User: What is the target, and where is the site?

Model: It is a RinA-family phage transcriptional activator from Clostridium, or possibly one domain of it. The site is a helical surface mixing charged and nonpolar side chains.

User: Here is the target: MNRYTQEQQIAEWLREYNSYKAGIENLTETLNDLSEEGLGINYDKDPSGPTNKFNSRVENVVIKIDKLNIKHRIKIMTNIVNSVDRALASLTDIQRKIIISRCIEGKYYYQFCYQLCISERTARRIKKEALHQMSIVIFGKE

And the starting nanobody, numbered sequentially along its chain: QVQLQESGGGLVQAGGSLRLSCAASGNTLSFWYMGWYRQAPGKEREFVAAIAYDGDTDYADSVKGRFTISRDNAKNTVYLQMNSLKPEDTAVYYCASIGADYWGQGTQVTVSS

Here is the predicted structure of the unmutated complex.
């Protein structure tokens, strides 16, 4: 993956950064709910015989597959968030403020440049430098 | 809106220990990646340690093995245990919500030789 593609990938992760965090929370709740079902808390199973026993075995397999898929998705999203977090920690104060305001919060430059006492041209340059630094942290140096 | 309040700073002899606390208020997404930075007089603010919501930690090389960051999610509090303190650790220590760019007011740590 070249440097340009790496920086585009980081920009996508930044746009979804808070959504990834909320999604991890939601998937963790779903995983907990499935774990309670896997404990046999469901009391309407097996009212009549072998057909219900077969259906219980199928349901148990489906629940296990769902748990594995959810754990896998949580792991992927967590790795992305942790990678972004480490990269943000590596930035200078002004670099981090620009990335958070522009790339995470989606603010237009006029909404934050005045507080930083910089022009939009300067903010765009610093943003490019910040994304480059983040790509080094996440993907390594060439 | 997030508010961060540091406590636990003070004066300590070299080789001593301090424990900093950072109490946080606000939504849970702002407490995901919490950390400590420090700034000595005449120097730029530098990274010290950070902890993710899942407990994963990162440390600056200069403090590895001496400082331990931890969190109590039930209390929305992050701690920095500082052992084997050196005069070079003298600084104002800031708690930060790194992904949201919120900062505390800072707490002074002074290590005398």
């Amino acid at each position: 993956m070249n440097r340009y593609t790496q920086e585009q990938q980081i920009a996508e992760w930044l746009r979804e950064y808070n959504s990834y965090k909320a999604g991890i929370e939601n998937l963790t709740e779903t995983l907990n709910d499935l774990s309670e079902e896997g404990l046999g808390i469901n009391y309407d199973k097996d009212p009549s015989g072998p057909t219900n026993k077969f259906n219980s075995r199928v349901e148990n397999v489906v629940i296990k597959i769902d748990k594995l898929n959810i754990k896998h998705r949580i792991k992927i999203m967590t790795n992305i968030v942790n990678s972004v977090d480490r990269a943000l920690a590596s930035l200078t104060d002004i670099q981090r403020k620009i990335i958070i305001s522009r790339c995470i919060e989606g603010k237009y430059y006029y909404q934050f440049c005045y507080q930083l006492c910089i022009s939009e041209r300067t903010a765009r340059r610093i943003k490019k430098e910040a994304l480059h630094q983040m790509s080094i942290v996440i993907f390594g140096k060439e | 809106q997030v508010q961060l309040q540091e406590s636990g700073g003070g004066l300590v002899q070299a080789g001593g220990s301090l424990r900093l606390s950072c109490a946080a208020s606000g939504n849970t997404l702002s407490f995901w990646y919490m950390g400590w930075y420090r700034q000595a007089p005449g120097k730029e603010r530098e990274f010290v340690a950070a902890i993710a919501y899942d407990g994963d930690t990162d440390y600056a090389d200069s403090v590895k093995g001496r400082f331990t960051i931890s969190r109590d999610n039930a209390k929305n509090t992050v701690y920095l245990q500082m052992n084997s303190l050196k005069p070079e650790d003298t600084a104002v220590y800031y708690c930060a919500s790194i992904g949201a760019d919120y900062w505390g007011q800072g707490t002074q740590v002074t290590v005398s030789s």

How do they meet?

Model: All structures and binding effects here are predictions, not measurements. The binder's CDR1 covers target K21, E25, V81 and D85, its CDR2 aspartates pair with target R86, and CDR3 reaches target L88, A89 and R96. Each step is compared with the baseline, the best design so far.

User: Does the variant with Y to N at position 33, D to S at 56 and G to A at 99 hold on more tightly?

Model: Seemingly not; its predicted grip loosens sharply, and no reliable pose emerges. The substitutions remove a ring lying against target D85 and a salt bridge to target R86, though their effects cannot be separated.

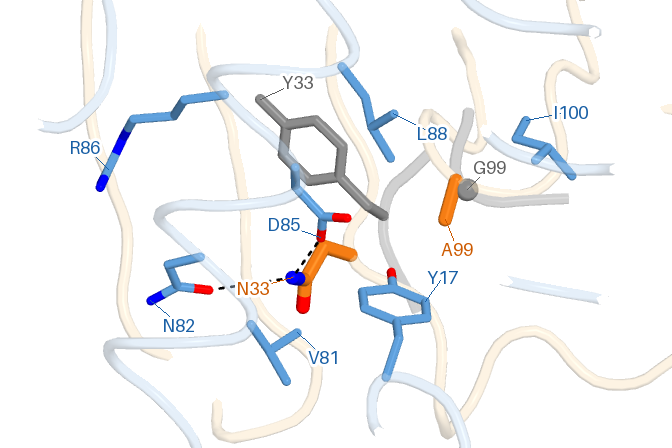
Substitutions at 33 and 99 near target Y17, D85 and L88, with old side chains gray, new ones orange and target residues blue. Dashes in these pictures mark polar contacts in a single prediction; the text follows the consensus of the predictions, so the two can differ.

User: Say whether T to Y at position 28 with D to E at 54 hurts or helps binding.

Model: It is predicted to help, and becomes the baseline. Position 28 trades a hydrogen bond to target E25 for packing against it. The longer glutamate hydrogen-bonds to target N82, which aspartate only grazed. Either could contribute.

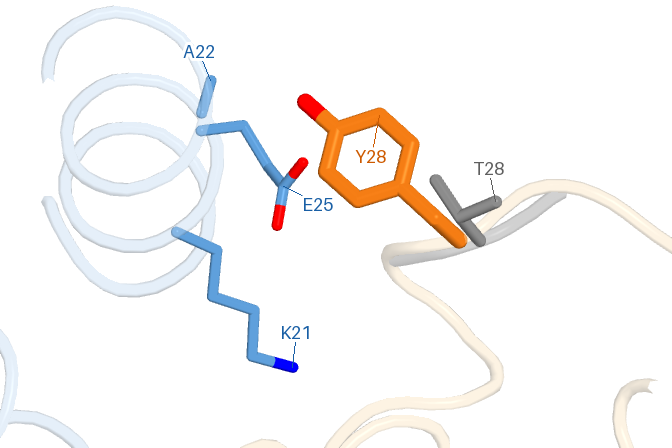
T to Y at 28 beside target K21, A22 and E25.

User: What is your estimate for E to N at position 54, D to N at 56 and G to D at 99?

Model: Binding weakens greatly, by this estimate, with no dependable pose. Shortening 54 may cost the bond to target N82, while aspartate at 99 brings charge near nonpolar target L88 and I100.

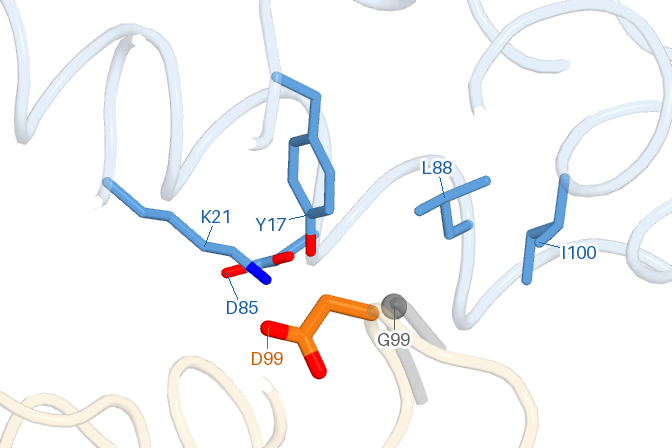
G to D at 99, overlaid on the baseline pose near target Y17, K21 and L88.

User: Do Y to M at position 28, L to G at 29 and D to R at 58 improve recognition?

Model: No, predicted recognition worsens greatly, and the placement is uncertain. Glycine lacks the side chain that rested on target K21, and arginine at 58 could repel target R86, the aspartate's salt-bridge partner.

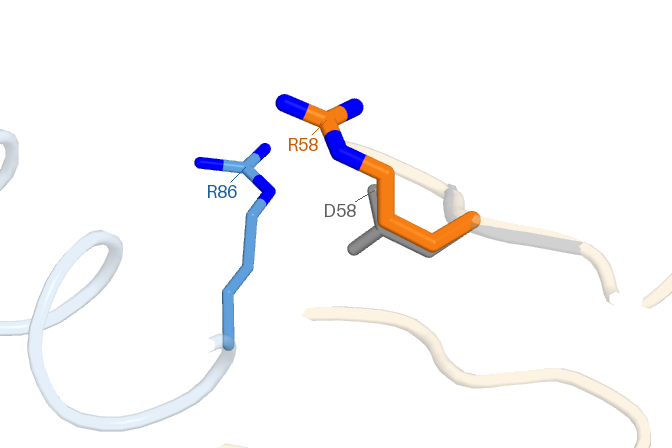
D to R at 58, overlaid on the baseline pose beside target R86.

User: Is binding preserved, improved or reduced following Y to K at position 28, W to H at 32 and Y to H at 53?

Model: Much reduced, in the model, which finds no trustworthy pose. The binder's W32 spans target K21, I24, E25 and V81, a patch histidine may be too small to cover. The ring against target E25 at 28 also goes.

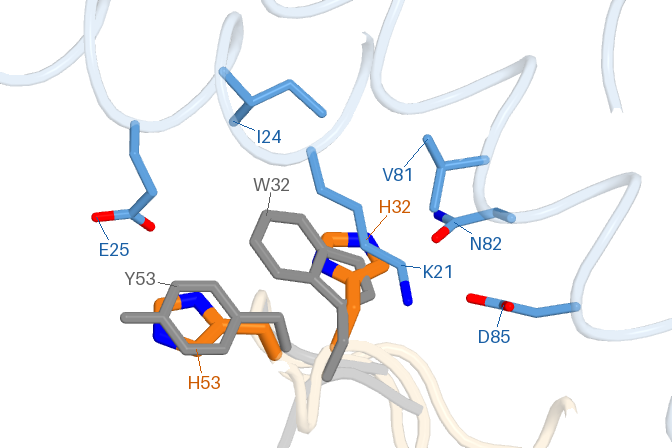
Histidines at 32 and 53, overlaid on the baseline pose near target K21, I24 and E25.

User: Do W to Y at position 32, G to S at 99 and A to S at 100 leave affinity intact?

Model: No, predicted affinity drops steeply, without a settled pose. Tyrosine may not replace tryptophan's broad face, or serine may crowd position 99, close to target Y17 and L88.

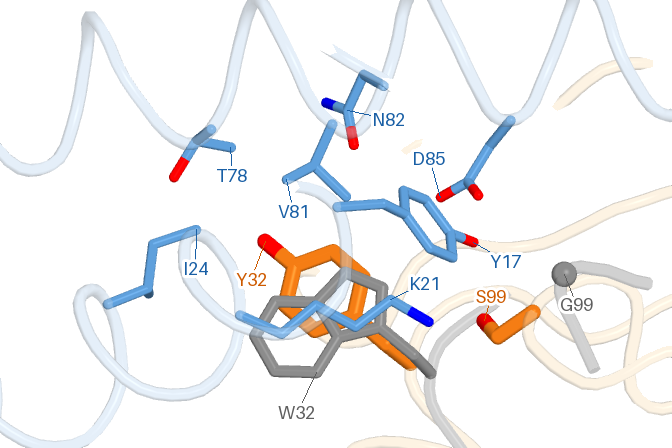
Substitutions at 32 and 99, overlaid on the baseline pose near target Y17, K21 and V81.

User: Does the variant with D to S at position 56 and A to S at 100 hold on more tightly?

Model: Seemingly yes, by prediction, so it becomes the baseline. The contacts do not explain why: before and after, 56 only skims target N82 and R86, and 100 skims target I100. Both serines appeared in earlier losses, which points to their companions there.

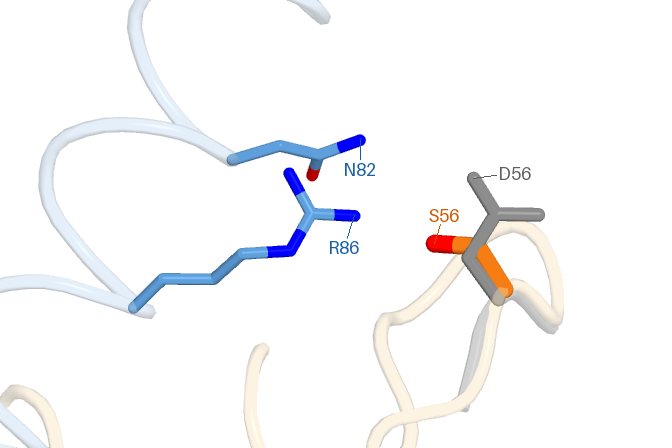
D to S at 56 beside target N82 and R86.

User: Say whether E to S at position 54 with I to N at 98 hurts or helps.

Model: It hurts badly in the prediction, leaving the pose unresolved. Serine may fall short of target N82, and polar asparagine seems ill suited to target L88 and A89, where isoleucine nestled.

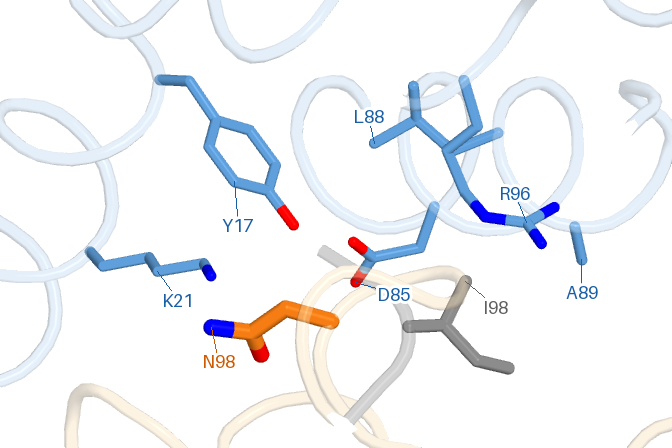
I to N at 98, overlaid on the baseline pose near target L88 and A89.

User: Would you estimate that S to N at position 56 with G to D at 99 strengthens, weakens or preserves binding?

Model: It weakens it greatly, by this estimate. Position 56 stays peripheral. The aspartate gains a salt bridge with target K21 and touches target Y17, but the binder's F47 leaves target A89 and its D101 leaves target I100. A new ion pair may not repay disturbed packing.

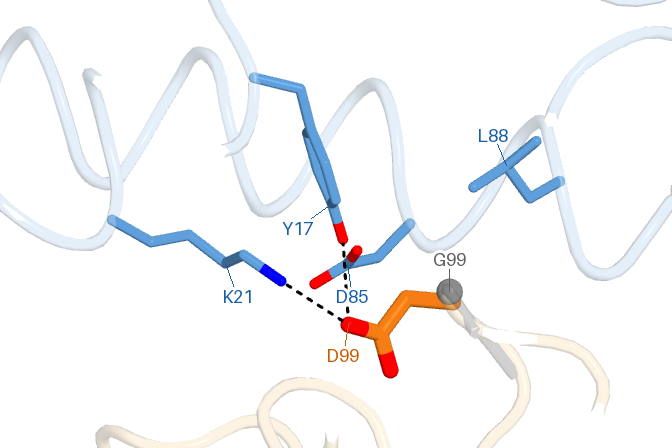
G to D at 99 among target Y17, K21, D85 and L88.

User: Do W to Q at position 32 and S to E at 56 improve recognition?

Model: No, modelled recognition is far worse, with no convincing pose. Position 56 had little contact, so I suspect the loss of tryptophan's cover over target K21, I24 and V81.

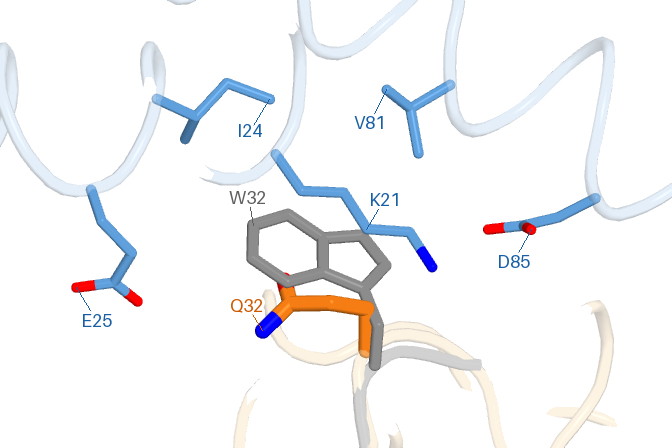
W to Q at 32, overlaid on the baseline pose near target K21, I24 and V81.

User: How does binding fare following Y to F at position 28, Y to R at 53 and D to Y at 101?

Model: It is predicted to improve, and all three enter the baseline. Phenylalanine adds target A22 to its contacts with K21 and E25. Arginine replaces a hydrogen bond to that acidic E25 with a salt bridge. Tyrosine gives up a salt bridge to target R96 but lies against target D93 and K97. None can be credited alone.

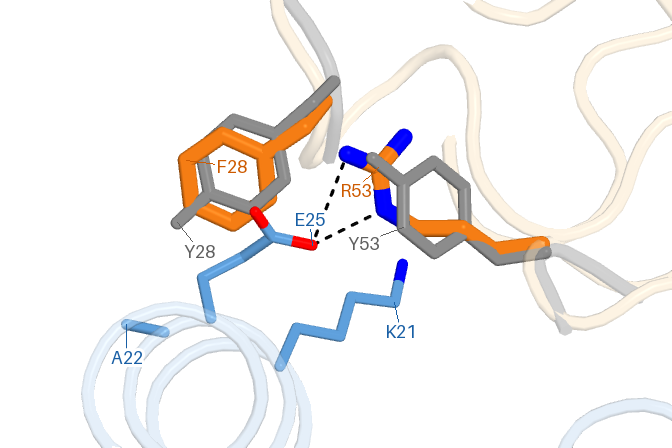
Substitutions at 28 and 53 beside target K21, A22 and E25.

User: Do L to N at position 29, I to Y at 98 and G to L at 99 leave affinity intact?

Model: No, computed affinity falls sharply, and no pose is credible. Leucine's packing against target N18 and K21 goes, and extra bulk at 98 and 99 may not fit around target L88.

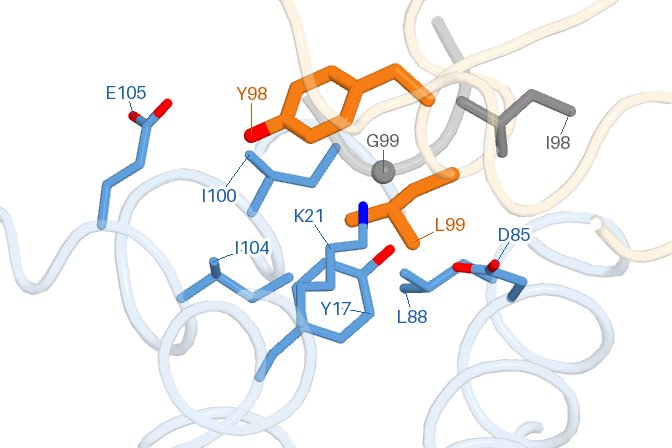
Substitutions at 98 and 99 near target Y17, L88 and I100.

User: Does the variant with Y to T at position 33, S to Q at 56 and I to A at 98 grip more tightly?

Model: Seemingly not; the modelled grip is far looser and the pose unreliable. Smaller side chains at 33 and 98 probably leave gaps over target D85, L88 and A89.

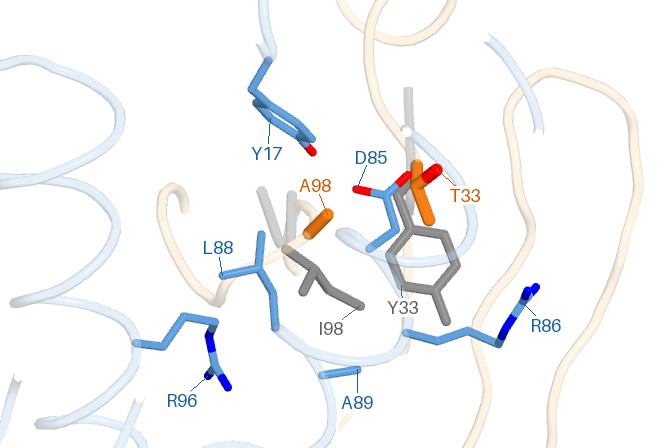
Substitutions at 33 and 98, overlaid on the baseline pose near target D85, L88 and A89.

User: Say whether Y to H at position 33 with D to E at 58 hurts or helps.

Model: It is expected to hurt greatly. Histidine still meets target D85, but glutamate loses aspartate's contact with target R86, so charge alone seems insufficient. The hydrogen bond to target R96 also shifts from the binder's Y37 to its I98 backbone.

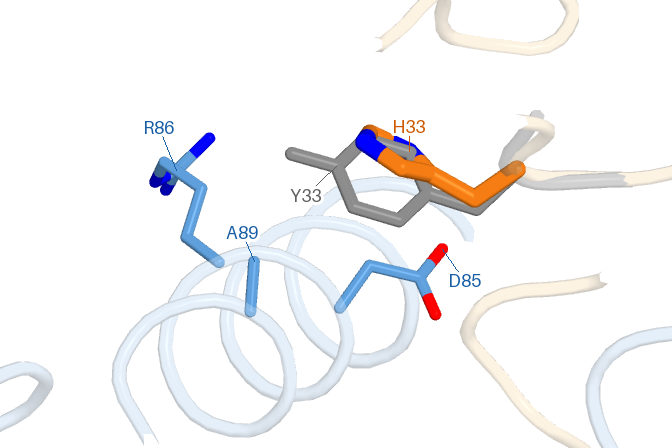
Y to H at 33 beside target D85, R86 and A89.

User: What is your estimate for Y to F at position 33, D to G at 58 and Y to L at 101?

Model: Much weaker binding, by this estimate. Phenylalanine keeps target D85 and adds A89, while leucine keeps target K97 and swaps D93 for I100. Glycine abandons target R86, and the binder's L29 loses its backbone hydrogen bond to target K21, losses that may outweigh the new packing.

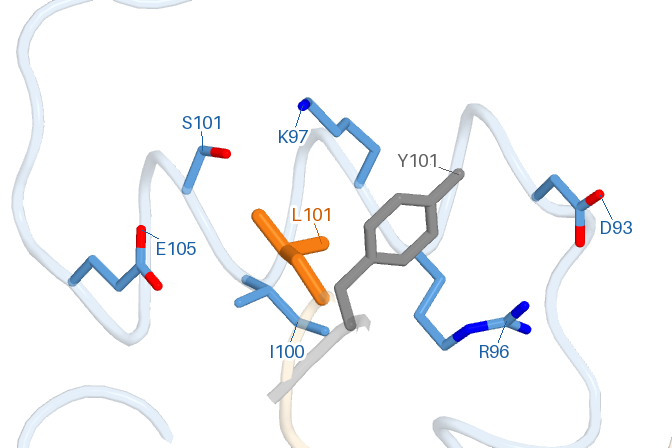
Y to L at 101 near target D93, K97 and I100.

User: Do Y to N at position 33, D to Q at 58 and I to W at 98 improve recognition?

Model: No, predicted recognition worsens greatly. Asparagine hydrogen-bonds to target N82 and D85, but glutamine misses target R86, and tryptophan leaves target L88 and A89 for D85. The binder's Y37 and F47 lose their contacts too, suggesting a shifted fit.

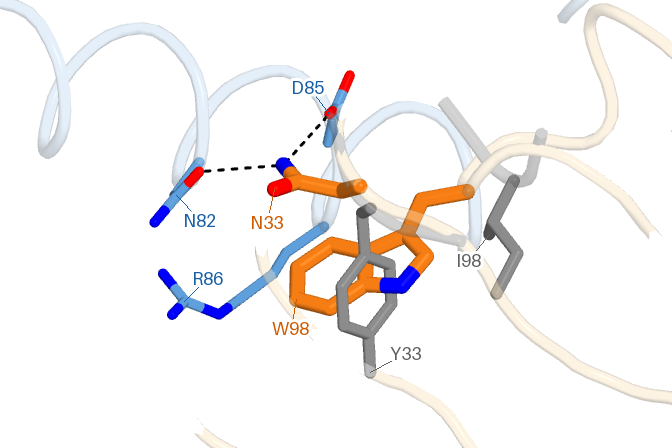
Substitutions at 33 and 98 near target N82, D85 and R86, with the old binder laid onto the new pose.

User: Which design is best overall?

Model: The one carrying F28, R53, E54, S56, S100 and Y101, predicted to bind far better than the start, with a confidently modelled interface: QVQLQESGGGLVQAGGSLRLSCAASGNFLSFWYMGWYRQAPGKEREFVAAIAREGSTDYADSVKGRFTISRDNAKNTVYLQMNSLKPEDTAVYYCASIGSYYWGQGTQVTVSS

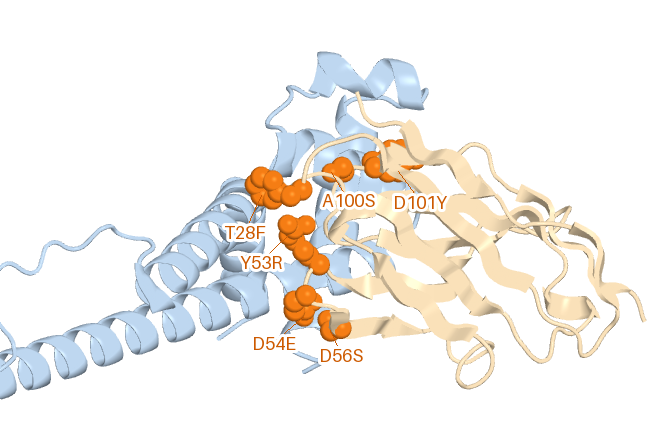
The final complex, target pale blue and binder pale orange, with side chains changed from the start as orange spheres.

User: What does this target want from a binder?

Model: The predictions favor keeping the binder's L29 and W32 over the patch around target K21, Y33 on target D85, a short acid at 58 beside target R86, and isoleucine at 98 on target L88 and A89. Framework Y37, R45 and F47 add support at target R96, D93 and A89. Around these, they favor aromatics at 28 and 101, a positive charge at 53 facing target E25, glutamate at 54 reaching target N82, and serines at 56 and 100.

They disfavor shrinking W32, replacing Y33, D58 or I98, and adding any side chain at the binder's G99. Substitutions always came in groups, so each positional preference is an inference.